A binder to the CENP-V/GFA domain-containing protein from Agaricomycetes faces a chemically mixed site. Small nonpolar side chains and exposed backbone lie among loops bearing lysine, glutamate and aromatic rings, and the problem is to cover the greasy surfaces without stranding the polar groups.

Target sequence: MSTPLKGSCYCKSVTYAVSGAPVLSAFCHCTQCQRLAASPFVHTIHFEGSAVVWTHSEPHDDRLDTFVNPIKPWKTRYRCKNCGVCVASRNSKTGSCSVWGATLERDEDGKIKAWDVVKPTAHIFYGTRMLEVNDELGKWEGYEGKSNRVA

Starting minibinder, 78 residues: GLLNLAEYEPDELAHIELMQKFMLDGDHSDDEDEELKGMSDGEKEARKARARNTPAFQGMLRRQMAQYRAYKRLVRRQ

Predicted structure:
């Protein structure tokens, strides 16, 4: 019936829903994420691609802009034409879709709904961090579980 | 720590397989992409098998399965 997770860009012109559990959820400190979001790190949450669907009205071109860095032609990034927020990406090699956790729906207190489902399990690409984060999460040079653990 | 597969239901085992696919076949760092250049299919499969069996990778799977179980609880509340 209702979709468990929802999200949007800043201006709410672009909206999405997620019906699935993450296959990866992390705070990514890589320089690409830092540049794309103009931020110290991003909360990136990956899903099977079919789990993430747009819920704003079609045609999508009215609201969504897409771009691809030619160095990684398999990754398409989606952002709102009005407010510029990048909300999602799709990977054509894996069929996965990621969203950025900061775009997820908030409750009345400003907290992300269903945090238990989407909370990160690690800091990844921690070598290029802009700050030390002293939480209990593991810190990894690359992806969690398949790179050296830093801390 | 290694994952005890007997503790998981069939849908959970399917999710574990999905995570393994995305993590081992999917997005790679630039260093990983360079390492993979020139590898045969057999060499790539051997590399994935080694990564899959490490305690670090198994620990990651266990942490993500806690998220999957949280999702199941959320869906049941609907």
């Amino acid at each position: 019936m209702s979709t468990p997770l929802k999200g949007s860009c800043y201006c709410k012109s672009v909206t999405y829903a997620v019906s699935g559990a993450p296959v990866l959820s992390a705070f990514c400190h890589c320089t690409q994420c830092q540049r794309l979001a103009a931020s110290p790190f991003v909360h990136t949450i990956h899903f099977e691609g079919s789990a993430v669907v747009w819920t704003h009205s079609e045609p999508h071109d009215d609201r969504l802009d897409t771009f691809v860095n030619p160095i990684k032609p398999w990754k398409t990034r989606y952002r709102c034409k009005n407010c510029g927020v990048c909300v999602a990406s799709r990977n054509s090699k894996t069929g996965s879709c990621s969203v950025w956790g900061a775009t997820l729906e908030r409750d009345e207190d400003g907290k992300i709904k269903a945090w238990d489902v989407v909370k990160p399990t690690a800091h990844i690409f921690y070598g290029t961090r802009m700050l030390e984060v002293n939480d209990e999460l593991g810190k990894w040079e690359g992806y969690e579980g398949k790179s050296n653990r830093v801390a | 720590g290694l994952l005890n597969l007997a503790e998981y239901e069939p849908d959970e085992l399917a999710h574990i397989e999905l995570m393994q696919k995305f993590m081992l076949d999917g997005d790679h760092s630039d260093d990983e992409d360079e390492e993979l250049k020139g590898m045969s299919d057999g060499e790539k499969e051997a590399r994935k098998a080694r990564a899959r069996n490490t305690p670090a990778f198994q620990g990651m799977l266990r942490r993500q399965m806690a998220q999957y179980r949280a999702y199941k609880r959320l869906v049941r509340r609907q």

Nothing here is measured: all structures and effects on binding are computed predictions. Each design modifies the incumbent, the best design so far, and is judged against it.

## Design 1: M23G

Binder Met23, in helix 1, rests against target Leu24 and makes a backbone hydrogen bond to target Lys146. With glycine, computed binding goes down, and the start remains the incumbent. The backbone bond survives but the Leu24 contact disappears. Lost packing and glycine's poor helix propensity are both plausible causes.

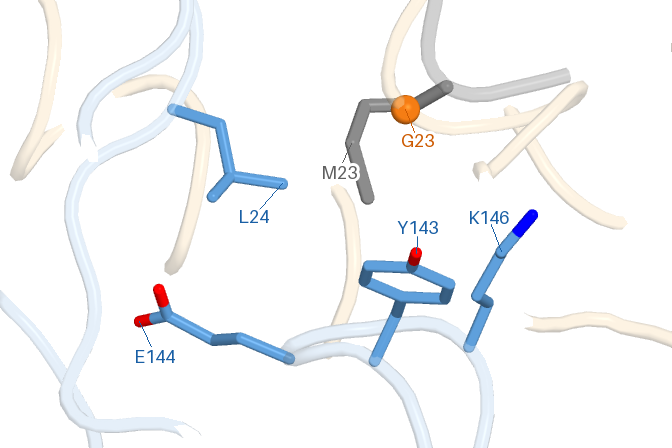
M23G near target Leu24, Tyr143 and Lys146, with the old side chain gray, the new residue orange and target residues blue. Each close-up shows one of several predicted models, with close polar atoms joined by dashes; only those that persist from model to model count as bonds in the text.

## Design 2: R63K

In helix 4, binder Arg63 touches target Thr121 and forms a salt bridge with Glu144. The substitution is predicted to be neutral and is not kept. Lysine preserves both contacts and hydrogen-bonds to the Thr121 backbone, so either cation seems to serve.

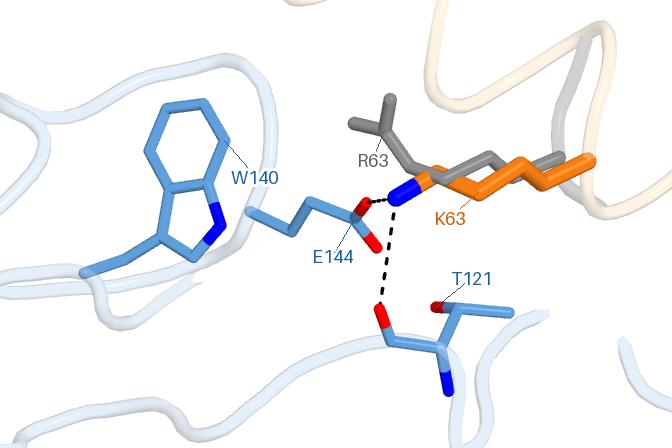
R63K with target Thr121, Trp140 and Glu144.

## Design 3: D31K

Binder Asp31, in helix 2, has no persistent contact with the target. Reversing its charge is predicted to improve binding, and this design becomes the incumbent. Lys31 finds no partner either, although its neighbor Glu32 now leans on target Lys146. The contacts offer no clear explanation.

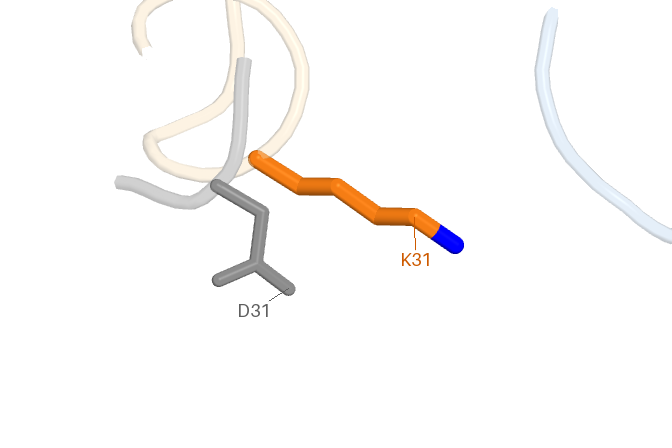
D31K, with no target residue near enough to draw.

## Design 4: A51I

Binder Ala51, in helix 3, makes no lasting target contact. Predicted affinity increases with isoleucine, which is carried forward. The larger side chain reaches target Lys146, probably exploiting the hydrocarbon stretch beneath the lysine's charge.

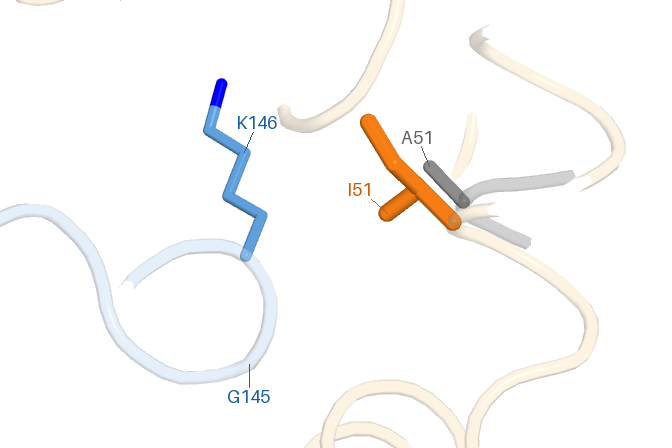
A51I beside target Gly145 and Lys146.

## Design 5: A56H

Binder Ala56, in helix 4, lies against target Trp140 and Gly145. Computed binding hardly moves with histidine, so alanine stays. The ring touches the same two residues, and its extra bulk apparently adds little.

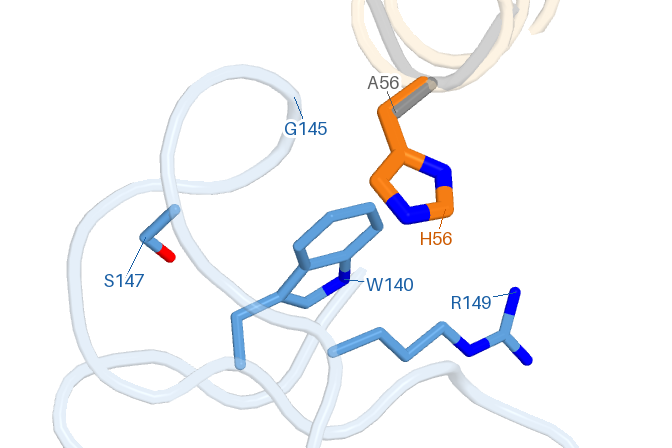
A56H with target Trp140, Gly145, Ser147 and Arg149.

## Design 6: D33E

Binder Asp33, in helix 2, lacks a regular target partner. Lengthening it is predicted to be harmless, and the incumbent stands. Glu33 only grazes target Lys93, probably too lightly to form a useful ion pair.

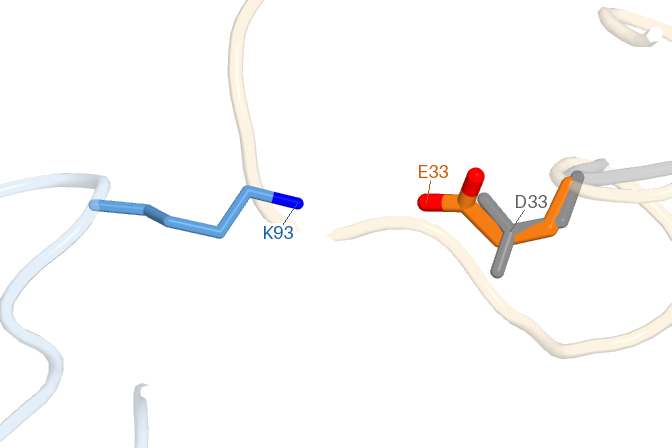
D33E near target Lys93.

## Design 7: D27E/L74Y

In the incumbent, loop residue Asp27 only brushes target Asn91, Thr94, Tyr143 and Lys146, while Leu74 in helix 4 contacts target Pro4 and Val117. The pair is predicted to be neutral and is set aside. Glu27 hydrogen-bonds to Asn91, Tyr143 and, through its backbone, Lys146, and Tyr74 meets target Leu5, Ala114 and Val117. The new hydrogen bonds may merely repay the cost of displacing water.

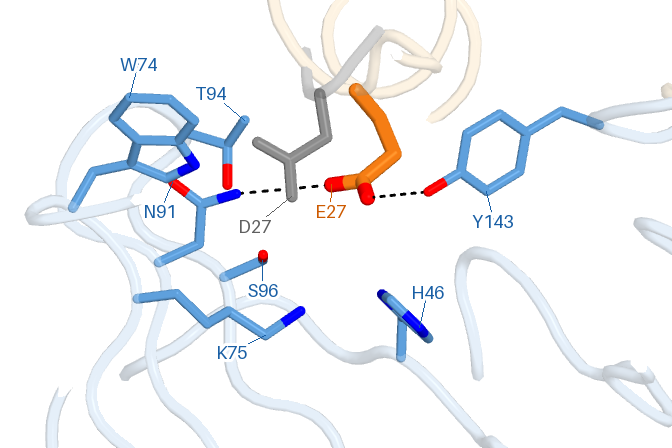
D27E among target Asn91, Thr94 and Tyr143.

## Design 8: A70E/Y71G

In helix 4, binder Ala70 touches target Asp116 and Val117. Its neighbor Tyr71 spreads over target Pro4, Ser19, Gly20, Ala21 and Val117 and hydrogen-bonds to the Gly20 backbone. Predicted affinity decreases, and both substitutions are dropped. Gly71 retains only a faint contact with Val117, while Glu70 brings a like charge near Asp116. Lost packing, repulsion or both could be responsible.

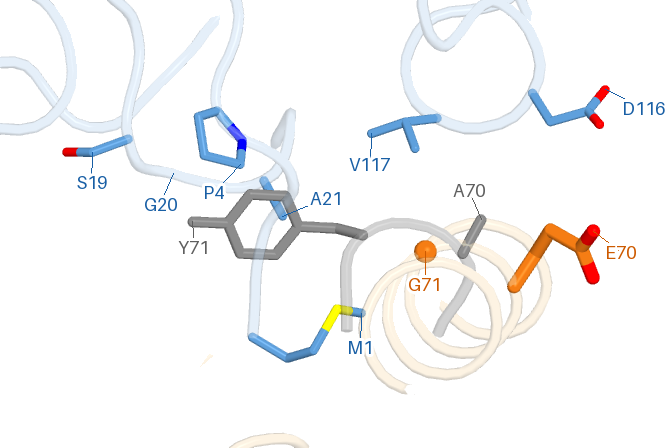
A70E/Y71G with target Pro4, Gly20, Ala21, Asp116 and Val117.

## Design 9: D27E

The loosely engaged binder Asp27 now changes alone. Computed binding stays level, and the incumbent holds. Glu27 hydrogen-bonds to target Tyr143 and, by its backbone, to Lys146, again suggesting that a better-connected carboxylate gains little here.

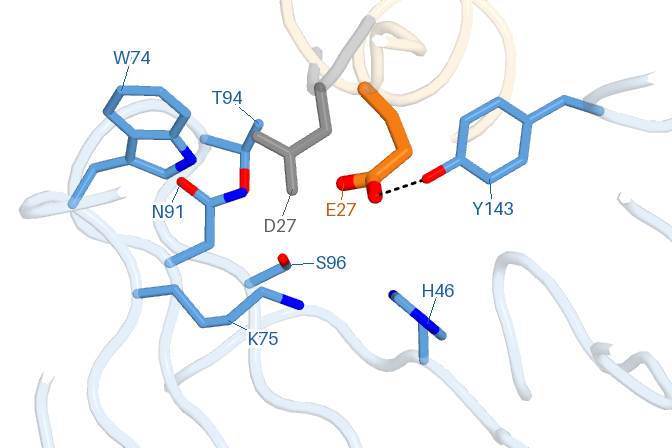
D27E near target Lys75, Asn91 and Tyr143.

## Design 10: D27M/Q64R

Binder Asp27, with its glancing contacts, is replaced along with Gln64, which hydrogen-bonds from helix 4 to target Thr121. The combination is predicted to be beneficial and becomes the incumbent. Met27 settles against target Thr94 and Tyr143, with a backbone bond to Lys146. Arg64 lies along target Val23 and Leu24, hydrogen-bonds to the Val23 backbone and pairs with Glu144. Binder Phe22 also trades target Glu48 for Leu24 and His46. Nonpolar burial and the new salt bridge may both help, but neither substitution is tested alone.

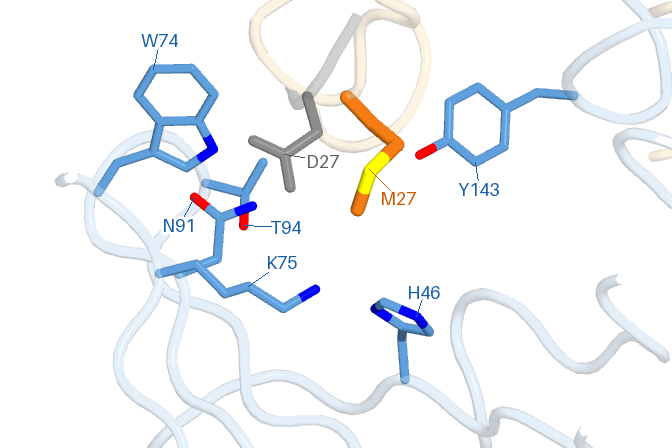
D27M with target His46, Thr94 and Tyr143.

## Design 11: D30W

Binder Asp30, in helix 2, forms a salt bridge with target Lys72. Tryptophan leaves predicted affinity about the same and is not adopted. Its ring rests on target Ile71, perhaps compensating for the lost ion pair.

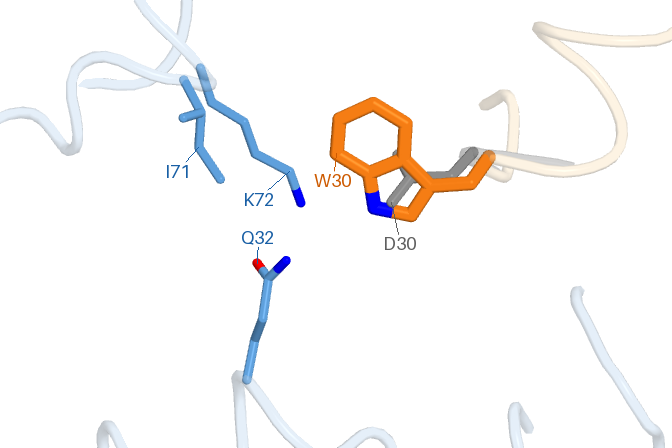
D30W near target Gln32, Ile71 and Lys72.

## Design 12: F22L/L74F

Binder Phe22, in helix 1, contacts target Val23, Leu24, His46, Thr94 and Ser96, and binder Leu74 touches target Pro4. Together the substitutions are predicted to be neutral, and neither is retained. Leu22 keeps only Val23 and Thr94, but binder Met27 shifts onto Leu24 and His46, possibly filling the vacated space. Phe74 reaches target Leu5 and Ala114.

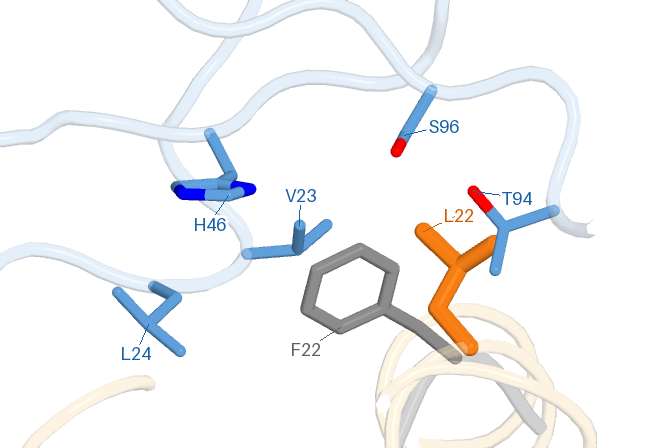
F22L among target Val23, Leu24, His46, Thr94 and Ser96.

## Design 13: I51K/Y68P

Binder Ile51 leans on target Lys146, and binder Tyr68, in helix 4, on target Ala21. Computed binding goes down sharply, and the design is discarded. The binder cannot be placed reliably, so its new contacts are unknown. Proline may disrupt helix 4 and lysine may repel Lys146, but their effects cannot be separated.

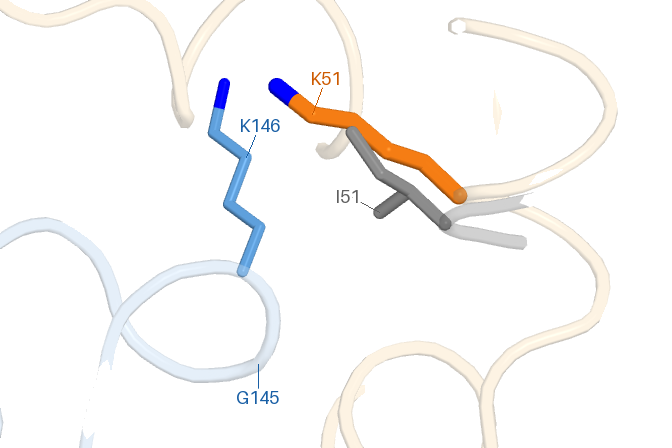
I51K, laid onto the earlier design's pose, near target Gly145 and Lys146.

## Design 14: D33K

The incumbent's Asp33 just skims target Lys93. This charge reversal is predicted to be harmless but is not kept. Lys33 contacts target Trp74 while approaching the positive Lys93, so packing and repulsion may cancel.

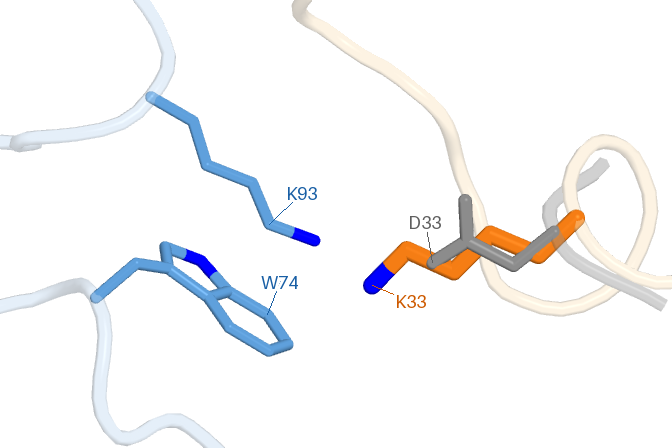
D33K with target Trp74 and Lys93.

## Design 15: A56S

Binder Ala56 still sits against target Trp140 and Gly145. Predicted affinity is essentially unchanged with serine, and alanine remains. Serine makes the same contacts, as histidine does, which suggests a permissive position.

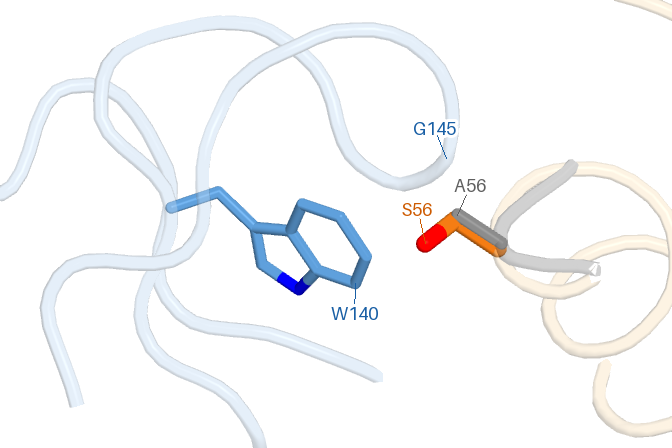
A56S beside target Trp140 and Gly145.

## Design 16: E32D

Binder Glu32, in helix 2, lies against target Lys146 and pairs with its charge. Shortening it has little effect on computed binding, so the incumbent stays. Asp32 loses the packing but keeps the salt bridge, which may be sufficient.

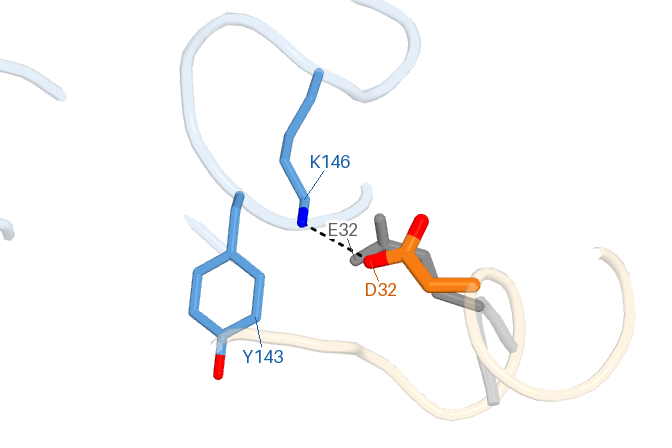
E32D near target Tyr143 and Lys146.

## Design 17: R64Y

Binder Arg64 spans target Val23, Leu24 and Glu144. Tyrosine is predicted to be neutral and does not displace it. The ring covers target Pro22, Val23, Leu24 and Thr121, with hydrogen bonds to Thr121 and the Ser25 backbone. These gains may offset the loss of the salt bridge and of the backbone bond between binder Phe57 and target Gly145.

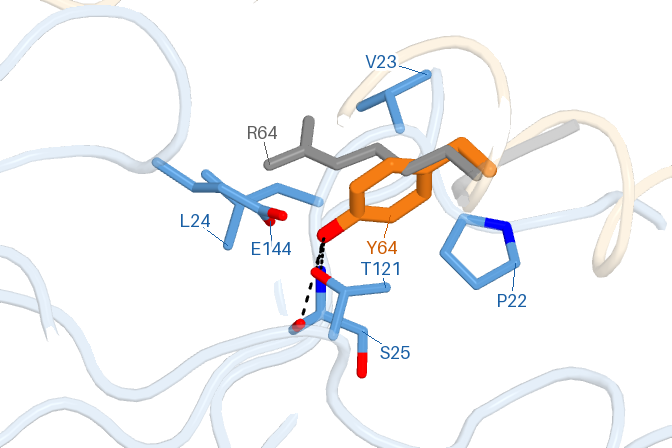
R64Y with target Pro22, Val23, Leu24, Ser25, Thr121 and Glu144.

## What the predictions favor

The best of the series is design 10, which carries D27M/D31K/A51I/Q64R and ranks far above the start in predicted binding, with a confidently modelled interface.

Its sequence: GLLNLAEYEPDELAHIELMQKFMLDGMHSDKEDEELKGMSDGEKEARKARIRNTPAFQGMLRRRMAQYRAYKRLVRRQ

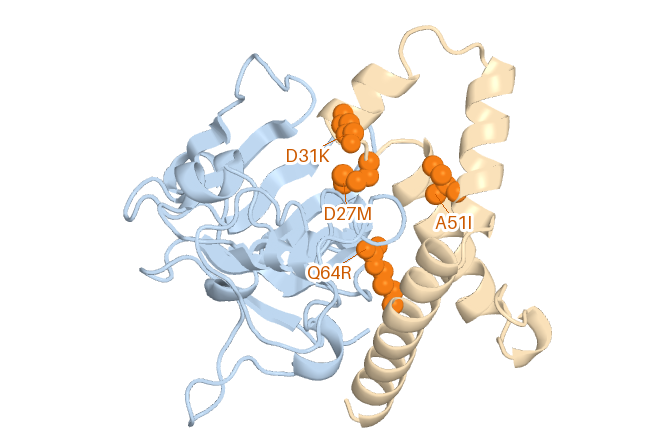
The whole final complex, with the target pale blue, the binder pale orange and side chains that differ from the start as orange spheres.

The predictions favor substantial nonpolar side chains over the target stretch from Ala21 to Leu24 and its surroundings, supplied by binder Leu18, Met19 and Phe22 in helix 1 and Tyr68 and Tyr71 in helix 4. They also favor methionine at binder position 27, against target Thr94 and Tyr143, combined with a large hydrogen-bonding residue at 64, either arginine or tyrosine.

Target Glu144 is matched by a cation at binder position 63, and target Lys146 by an acid at 32 and isoleucine at 51. Lysine is preferred to aspartate at 31, for unclear reasons. Binder positions 30, 33 and 56 tolerate the alternatives tried, as do 22 and 74 in the pairs examined, so added contacts alone do not ensure a predicted gain.

The predictions argue against glycine at binder position 23. On the evidence of paired substitutions only, they also discourage an acid at 70 with loss of the ring at 71, and lysine at 51 with proline at 68.